Minibinder mutations at the surface of RsbW

The target is RsbW, a bacterial serine-protein kinase, and the binder is a 68-residue minibinder that meets it with two helices.

Target sequence: MSQIAGEPATQDFVEVRLPAAGAYLSVLRTATAGLAARLDFTLDEIEDLRIAVDEACAILLQQAVPGSVLSCVFRLVDDSLEVTVSAPTTDGRAPERDTFAWTVLSALAGKVDSSVADDKTVAISLYKQRGAGPGPA

Starting binder sequence: SEFEREKRRKYQALQAEMQAKAGKFRKAKNQLWETGDEEEKKEAREEIEKLRQAMYVVHLKQKAVAAE

The two are predicted to dock like this:
Amino acid sequence: MSQIAGEPATQDFVEVRLPAAGAYLSVLRTATAGLAARLDFTLDEIEDLRIAVDEACAILLQQAVPGSVLSCVFRLVDDSLEVTVSAPTTDGRAPERDTFAWTVLSALAGKVDSSVADDKTVAISLYKQRGAGPGPA
Amino acid sequence: SEFEREKRRKYQALQAEMQAKAGKFRKAKNQLWETGDEEEKKEAREEIEKLRQAMYVVHLKQKAVAAE
């Protein structure tokens, strides 16, 4: 990292870390709703984002190392919200995209992607632009 | 061309169907999270799973149309 662009510390962001367990996901749903409301998303868009975050976390929890930490980073950029959820996983495999769960995730969020780090941390990124609706613009 | 317009119409109809099912999925998830009644939770979970499967079928149909 040699770029001054690393100073996006002026961008709004929130990071939430919690045990990698389903019992804690309501915290992420609440945070998602609060941040989406700050960006003036409609009630339907807020609900879609809450559900998409929940679904993405559920996918990760299937692979997550027991007793580990799920991390969720919210980035607020203009009229968009980017949510990246991640957890260390036992197998380091990217989530299957040709599945029921991924199909739902894609239908609710505007853009969905995933990545796998060398240490087997898997991340799912959701990207929602205000007023765009799910799928093609 | 007429073929390309028909393909586009088919795809858009499937997209509308997907959005309708996504709306029902949203309602079922909210029911699951907000109800205190265990029977209603059970019904919501069953509806959610049914909708996941139905949305996947729509997805497969969209892929087939796109490949025409």

The site on RsbW is mostly helical. It combines acidic residues (D44, E47, D48, D54, E55) with hydrophobic ones (I51, F100, V104, A107, L108), along with T103, the basic R29, R50 and K128, and the loop residues D98 and T99. All structures and binding effects here are computed, and only experiments could confirm them. Each mutant is made from and compared with the current lead, initially the starting binder.

Q: What happens with R to E at position 52 and M to H at position 55, in the binder's second helix?

A: The mutant comes out behind in the prediction. R52 forms a salt bridge with target E55 and touches F100 and V104, while M55 also meets V104. The mutant cannot be placed reliably. Charge repulsion and poorer hydrophobic contact are both plausible causes.

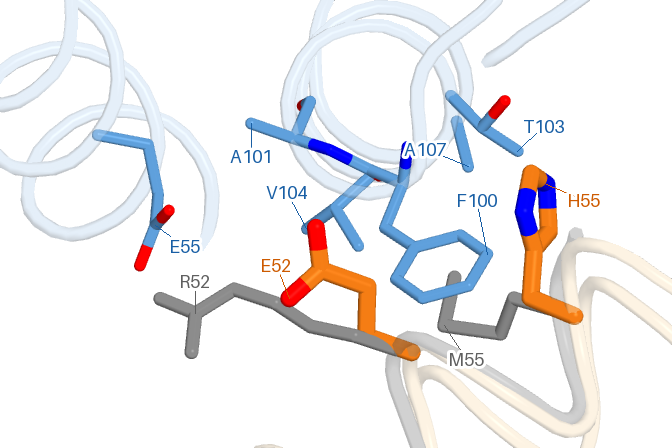
R to E at position 52 and M to H at position 55 are overlaid on the earlier pose, with old side chains gray, new ones orange and target residues, including E55, F100 and V104, blue. Throughout, dashed lines are the polar contacts of just the one model drawn; some don't hold up in repeat predictions, and the text doesn't count them.

Q: What about Y to E at position 56, in the same helix?

A: This too is predicted to fall behind. The tyrosine hydrogen-bonds to target D98 and rests against T99 and F100. Glutamate yields no dependable pose, perhaps because it removes the ring and brings negative charge toward D98.

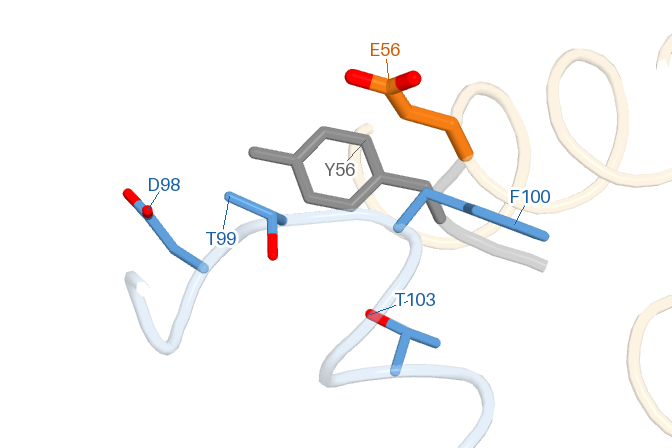
Y to E at position 56, with target D98, T99, F100 and T103.

Q: How does R to A at position 52 fare?

A: It comes out far ahead in the prediction and becomes the current lead. Alanine gives up the salt bridge to target E55 and only grazes F100 and V104, so the contacts alone do not explain the gain. A long, charged side chain may cost more to fit beside these hydrophobic residues than its salt bridge repays.

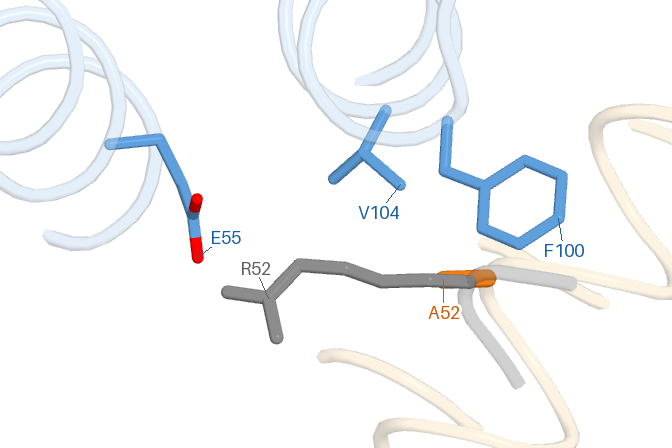
R to A at position 52, with target E55, F100 and V104.

Q: What if R to L at position 26, in the first helix, accompanies Y to H at position 56?

A: The prediction puts this mutant far behind. In the current lead, R26 forms salt bridges with target D44 and D48 and lies along E47 and I51, while Y56 bonds to D98. Leucine cannot pair with those acids, but without a trustworthy pose or separate mutants, each change's share is unclear.

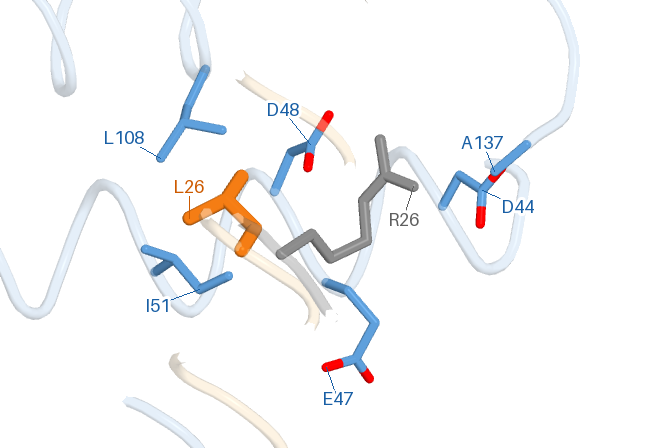
R to L at position 26, overlaid on the earlier pose near target D44, E47, D48 and I51.

Q: What comes of A to K at position 22 with F to Y at position 25, both in the first helix?

A: The pair comes out ahead in the prediction, and both mutations join the current lead. Where alanine only brushes target A107 and L108, lysine lies against them, forms a salt bridge with D48 and hydrogen-bonds to the A107 backbone, though it nears the like-charged K128. Tyrosine keeps phenylalanine's contacts with target I51 and V104, loses L108 and adds a hydrogen bond to E55. Binder N30 also gains a hydrogen bond to target R50. This comparison cannot divide the credit.

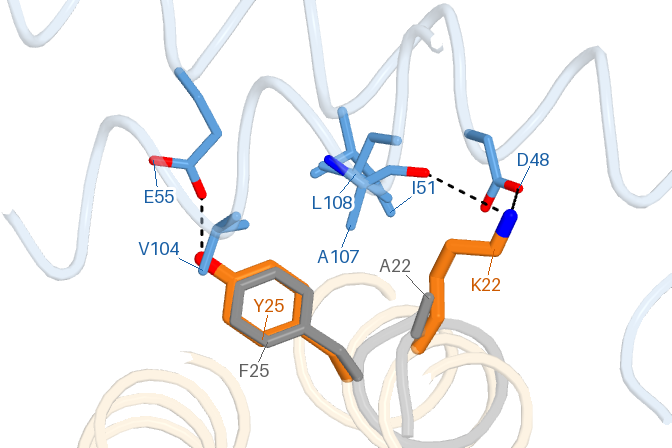
A to K at position 22 and F to Y at position 25, with target D48, I51, E55, V104, A107 and L108.

Q: And Y to R at position 56?

A: The mutant trails in the prediction. Arginine still touches target D98 and F100, but loses T99 and hydrogen-bonds to T103 instead of D98. Tyrosine's shape may suit this loop better than a flexible positive side chain does.

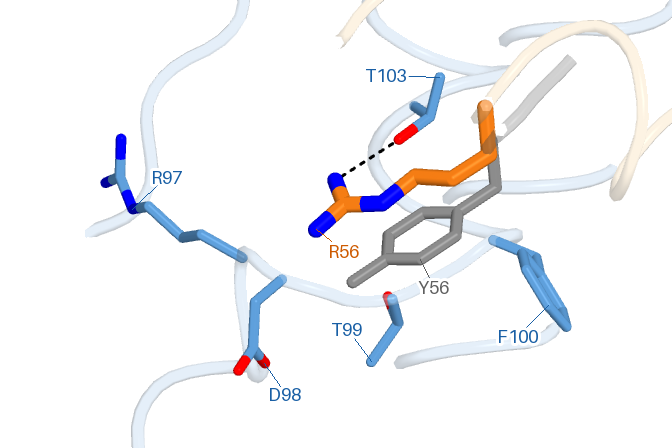
Y to R at position 56, with target D98, T99, F100 and T103.

Q: How about R to M at position 26 with Y to F at position 56?

A: Together they land far behind in the prediction. Methionine lacks the charge that pairs with target D44 and D48, and phenylalanine lacks the hydroxyl for bonding to D98. Either loss could matter, and the mutant's placement is uncertain.

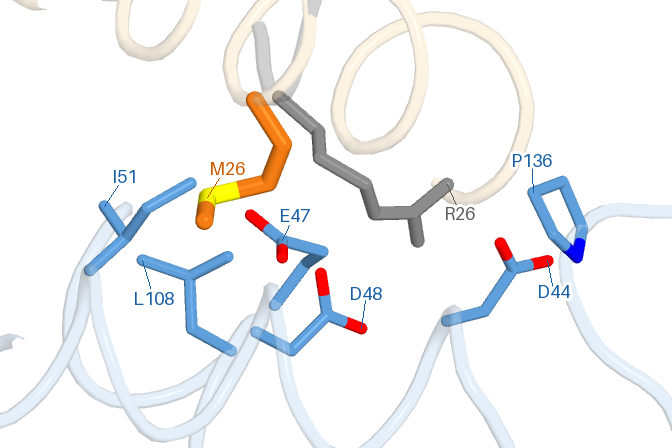
R to M at position 26, overlaid on the earlier pose near target D44, E47, D48 and I51.

Q: What does N to L at position 30, in the first helix, do?

A: It moves ahead in the prediction and is carried forward. Asparagine's hydrogen bonds to target E47 and R50 give way to simple contact with E47, and binder K22 loses its bond to the target A107 backbone. Such bonds may be worth little where water competes, and leucine's stronger preference for helices may help.

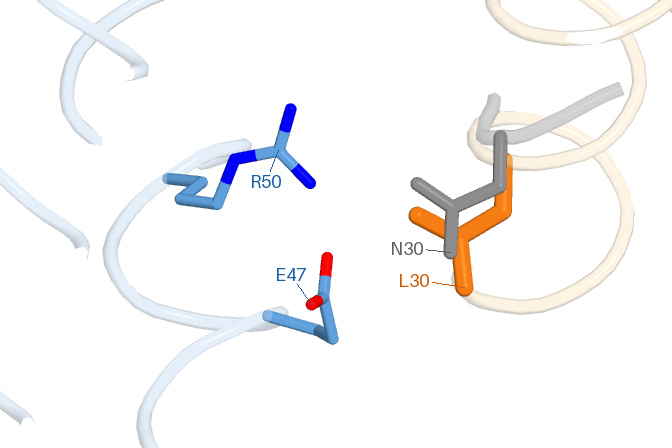
N to L at position 30, with target E47 and R50.

Q: What follows from Y to K at position 25?

A: This mutant comes out far behind in the prediction. Tyrosine covers target I51 and V104 while bonding to E55, whereas lysine gives no reliable pose. Even beside an acid, positive charge seems a poor substitute for the ring.

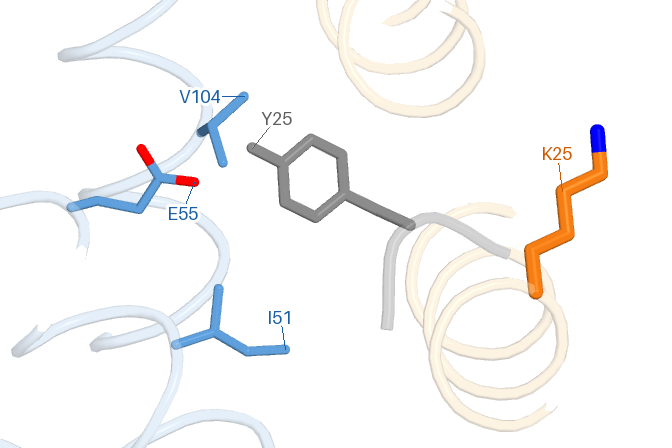
Y to K at position 25, overlaid on the earlier pose near target I51, E55 and V104.

Q: What about K to E at position 29 with L to Y at position 30, neighbours in the first helix?

A: The prediction leaves them far behind. Glutamate keeps lysine's contact with target I51, but the salt bridge to E55 becomes a close approach of like charges. Tyrosine hardly reaches target E47, where leucine rests. Both changes may contribute.

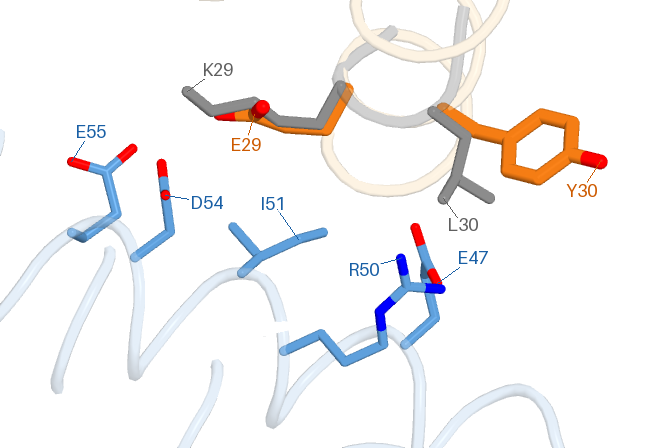
K to E at position 29 and L to Y at position 30, with target E47, I51, D54 and E55.

Q: How does R to H at position 26 compare?

A: It falls far behind in the prediction. Histidine still meets target E47 and I51, but the salt bridges to D44 and D48 vanish. Binder L30 also leaves target E47, while binder Y56 gains contact with T103. Shorter and mostly neutral, histidine probably cannot serve this acidic patch.

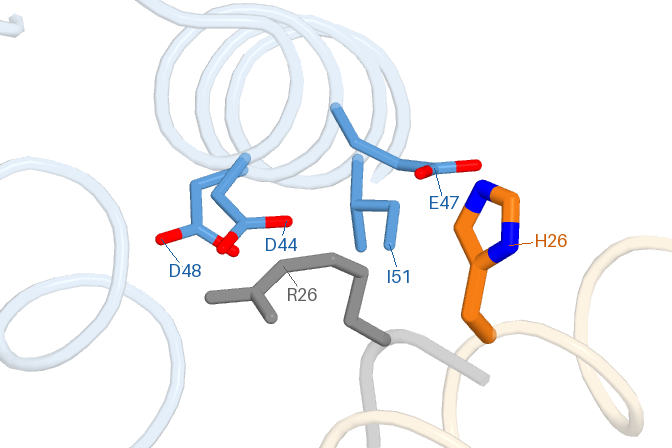
R to H at position 26, with target D44, E47, D48 and I51.

Q: What if R to Y at position 26 comes with W to Y at position 33?

A: The predicted result is far behind the current lead. Binder W33, in the first helix, spreads across target R29, R50, I51 and D54. The mutant shrinks that ring and removes the charge facing D44 and D48. No convincing pose emerges, and tryptophan's own contribution remains unresolved.

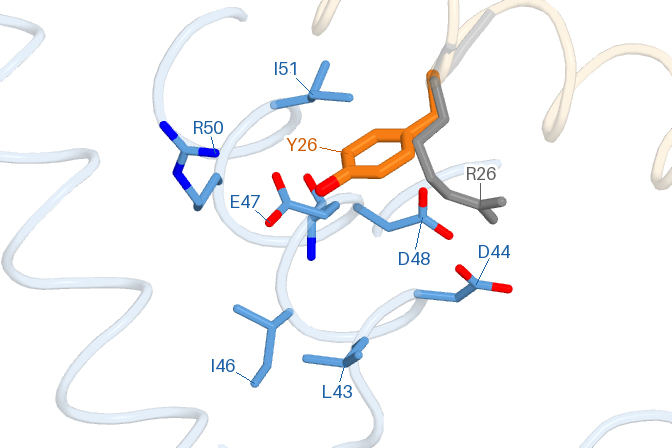
R to Y at position 26, overlaid on the earlier pose near target D44, E47, D48 and I51.

Q: And Q to M at position 53, in the second helix?

A: The mutant comes out about level in the prediction, so the current lead keeps glutamine. Both side chains lean on target F100, and the more hydrophobic one brings no evident benefit.

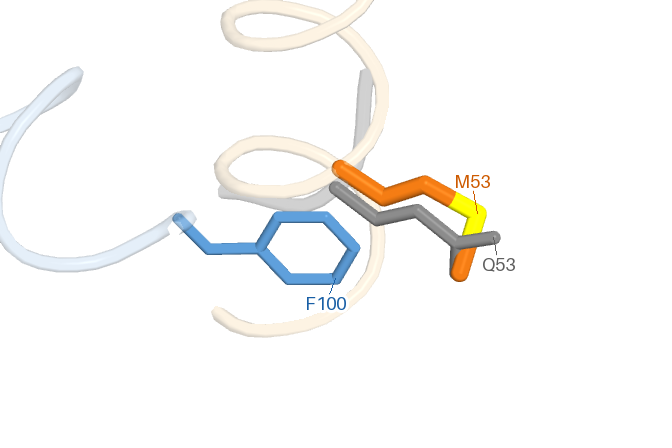
Q to M at position 53, with target F100.

Q: What happens with H to L at position 59, further along that helix?

A: It ends up far behind in the prediction. Both residues touch target T103, and binder Y56 now does too. These contacts do not explain so large a drop.

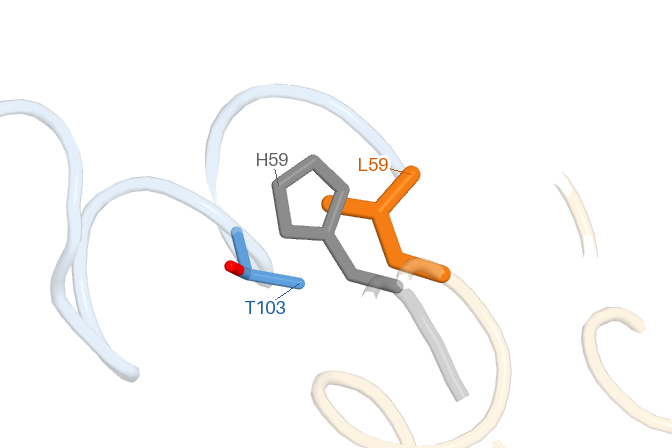
H to L at position 59, with target T103.

Q: How does Y to F at position 25 fare?

A: The prediction places it behind. The ring still meets target I51 and V104, but the hydrogen bond to E55 is gone. Since only the hydroxyl is removed, that bond probably accounts for tyrosine's advantage.

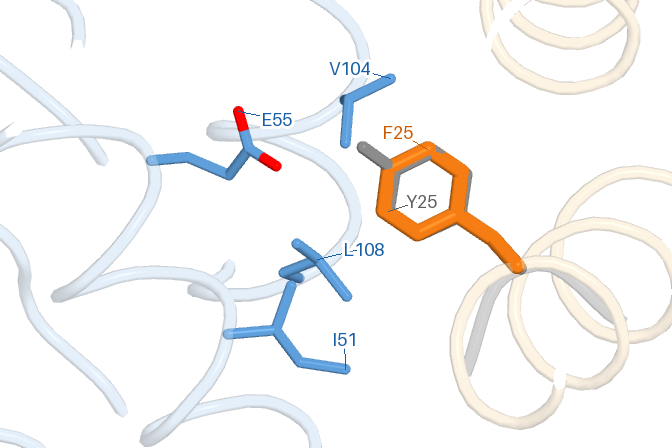
Y to F at position 25, with target I51, E55, V104 and L108.

Q: What does K to E at position 29 do alone?

A: It comes out far behind in the prediction, even with binder L30 retained. Lysine lies against target I51 and pairs with E55. The mutant's pose is unresolved, but turning that attraction into repulsion is a likely cause.

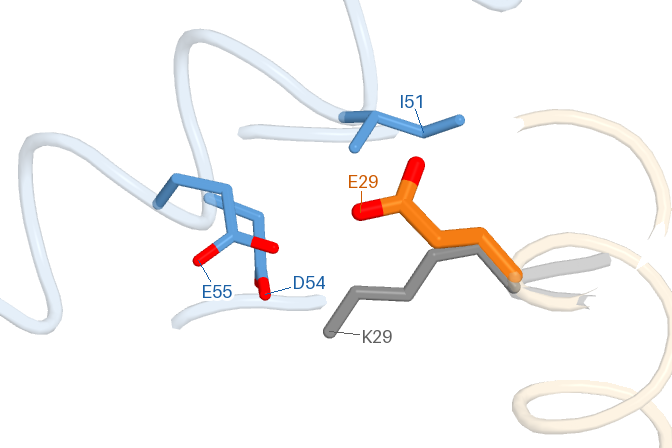
K to E at position 29, overlaid on the earlier pose near target I51, D54 and E55.

Q: What about Y to L at position 25?

A: This mutant is predicted to come out behind. Leucine keeps target I51 and reaches L108, but loses V104 and the bond to E55. Binder K22 regains its backbone bond to target A107 and binder Y56 meets T103, while K22 and L30 lose packing against target D48 and E47, respectively. Hydrophobic contact alone seems not to replace tyrosine.

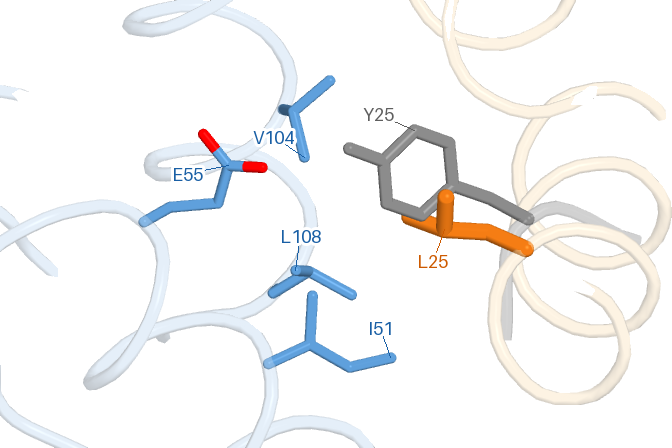
Y to L at position 25, with target I51, E55, V104 and L108.

Q: What comes of R to M at position 26 with A to I at position 52?

A: The pair falls far behind in the prediction. Methionine loses the salt bridges to target D44 and D48 and only skims R29, E47, R50 and I51. Isoleucine presses against target E55, F100, A101 and V104, where alanine makes little contact. The binder shifts, taking its M18 and K22 off target A107 and bringing K22 from D48 to I51. Lost charge, added bulk or both could be responsible.

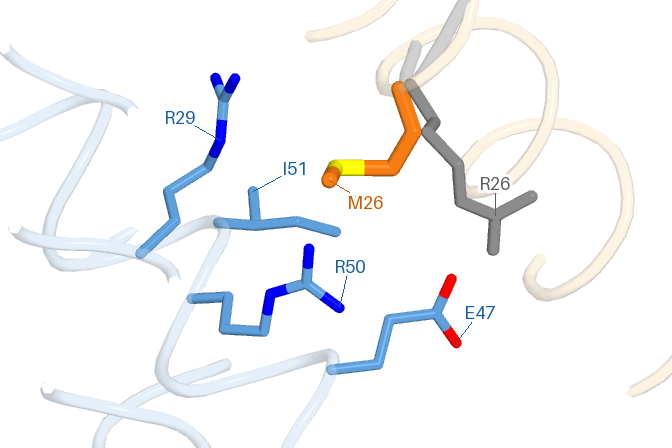
R to M at position 26, with the old binder overlaid on the new pose near target R29, E47, R50 and I51.

The best design overall carries A to K at position 22, F to Y at position 25, N to L at position 30 and R to A at position 52. It comes out far ahead of the start in the prediction, with a confidently modelled interface.

Its sequence: SEFEREKRRKYQALQAEMQAKKGKYRKAKLQLWETGDEEEKKEAREEIEKLAQAMYVVHLKQKAVAAE

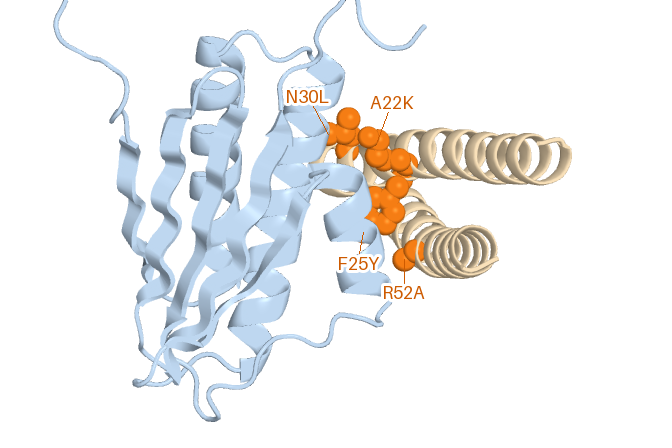
The whole final complex, with the target pale blue, the binder pale orange and side chains that differ from the start as orange spheres.

Against RsbW, the predictions favor a first helix with long, positive side chains facing the acids: binder R26 toward target D44 and D48, and binder K29 toward E55. They favor tyrosine at position 25, which combines hydrophobic cover with a hydrogen bond, and leucine over asparagine at position 30. Binder M18, K22, W33 and M55 also line the interface, though none is tested alone.

In the second helix, the predictions favor a small alanine at position 52, tyrosine at 56 against the target loop and histidine over leucine at 59, while 53 accepts glutamine or methionine. They argue against removing the charge at 26, placing an acid at 29 or 56, giving up the ring at 25, and putting arginine at 52 or 56.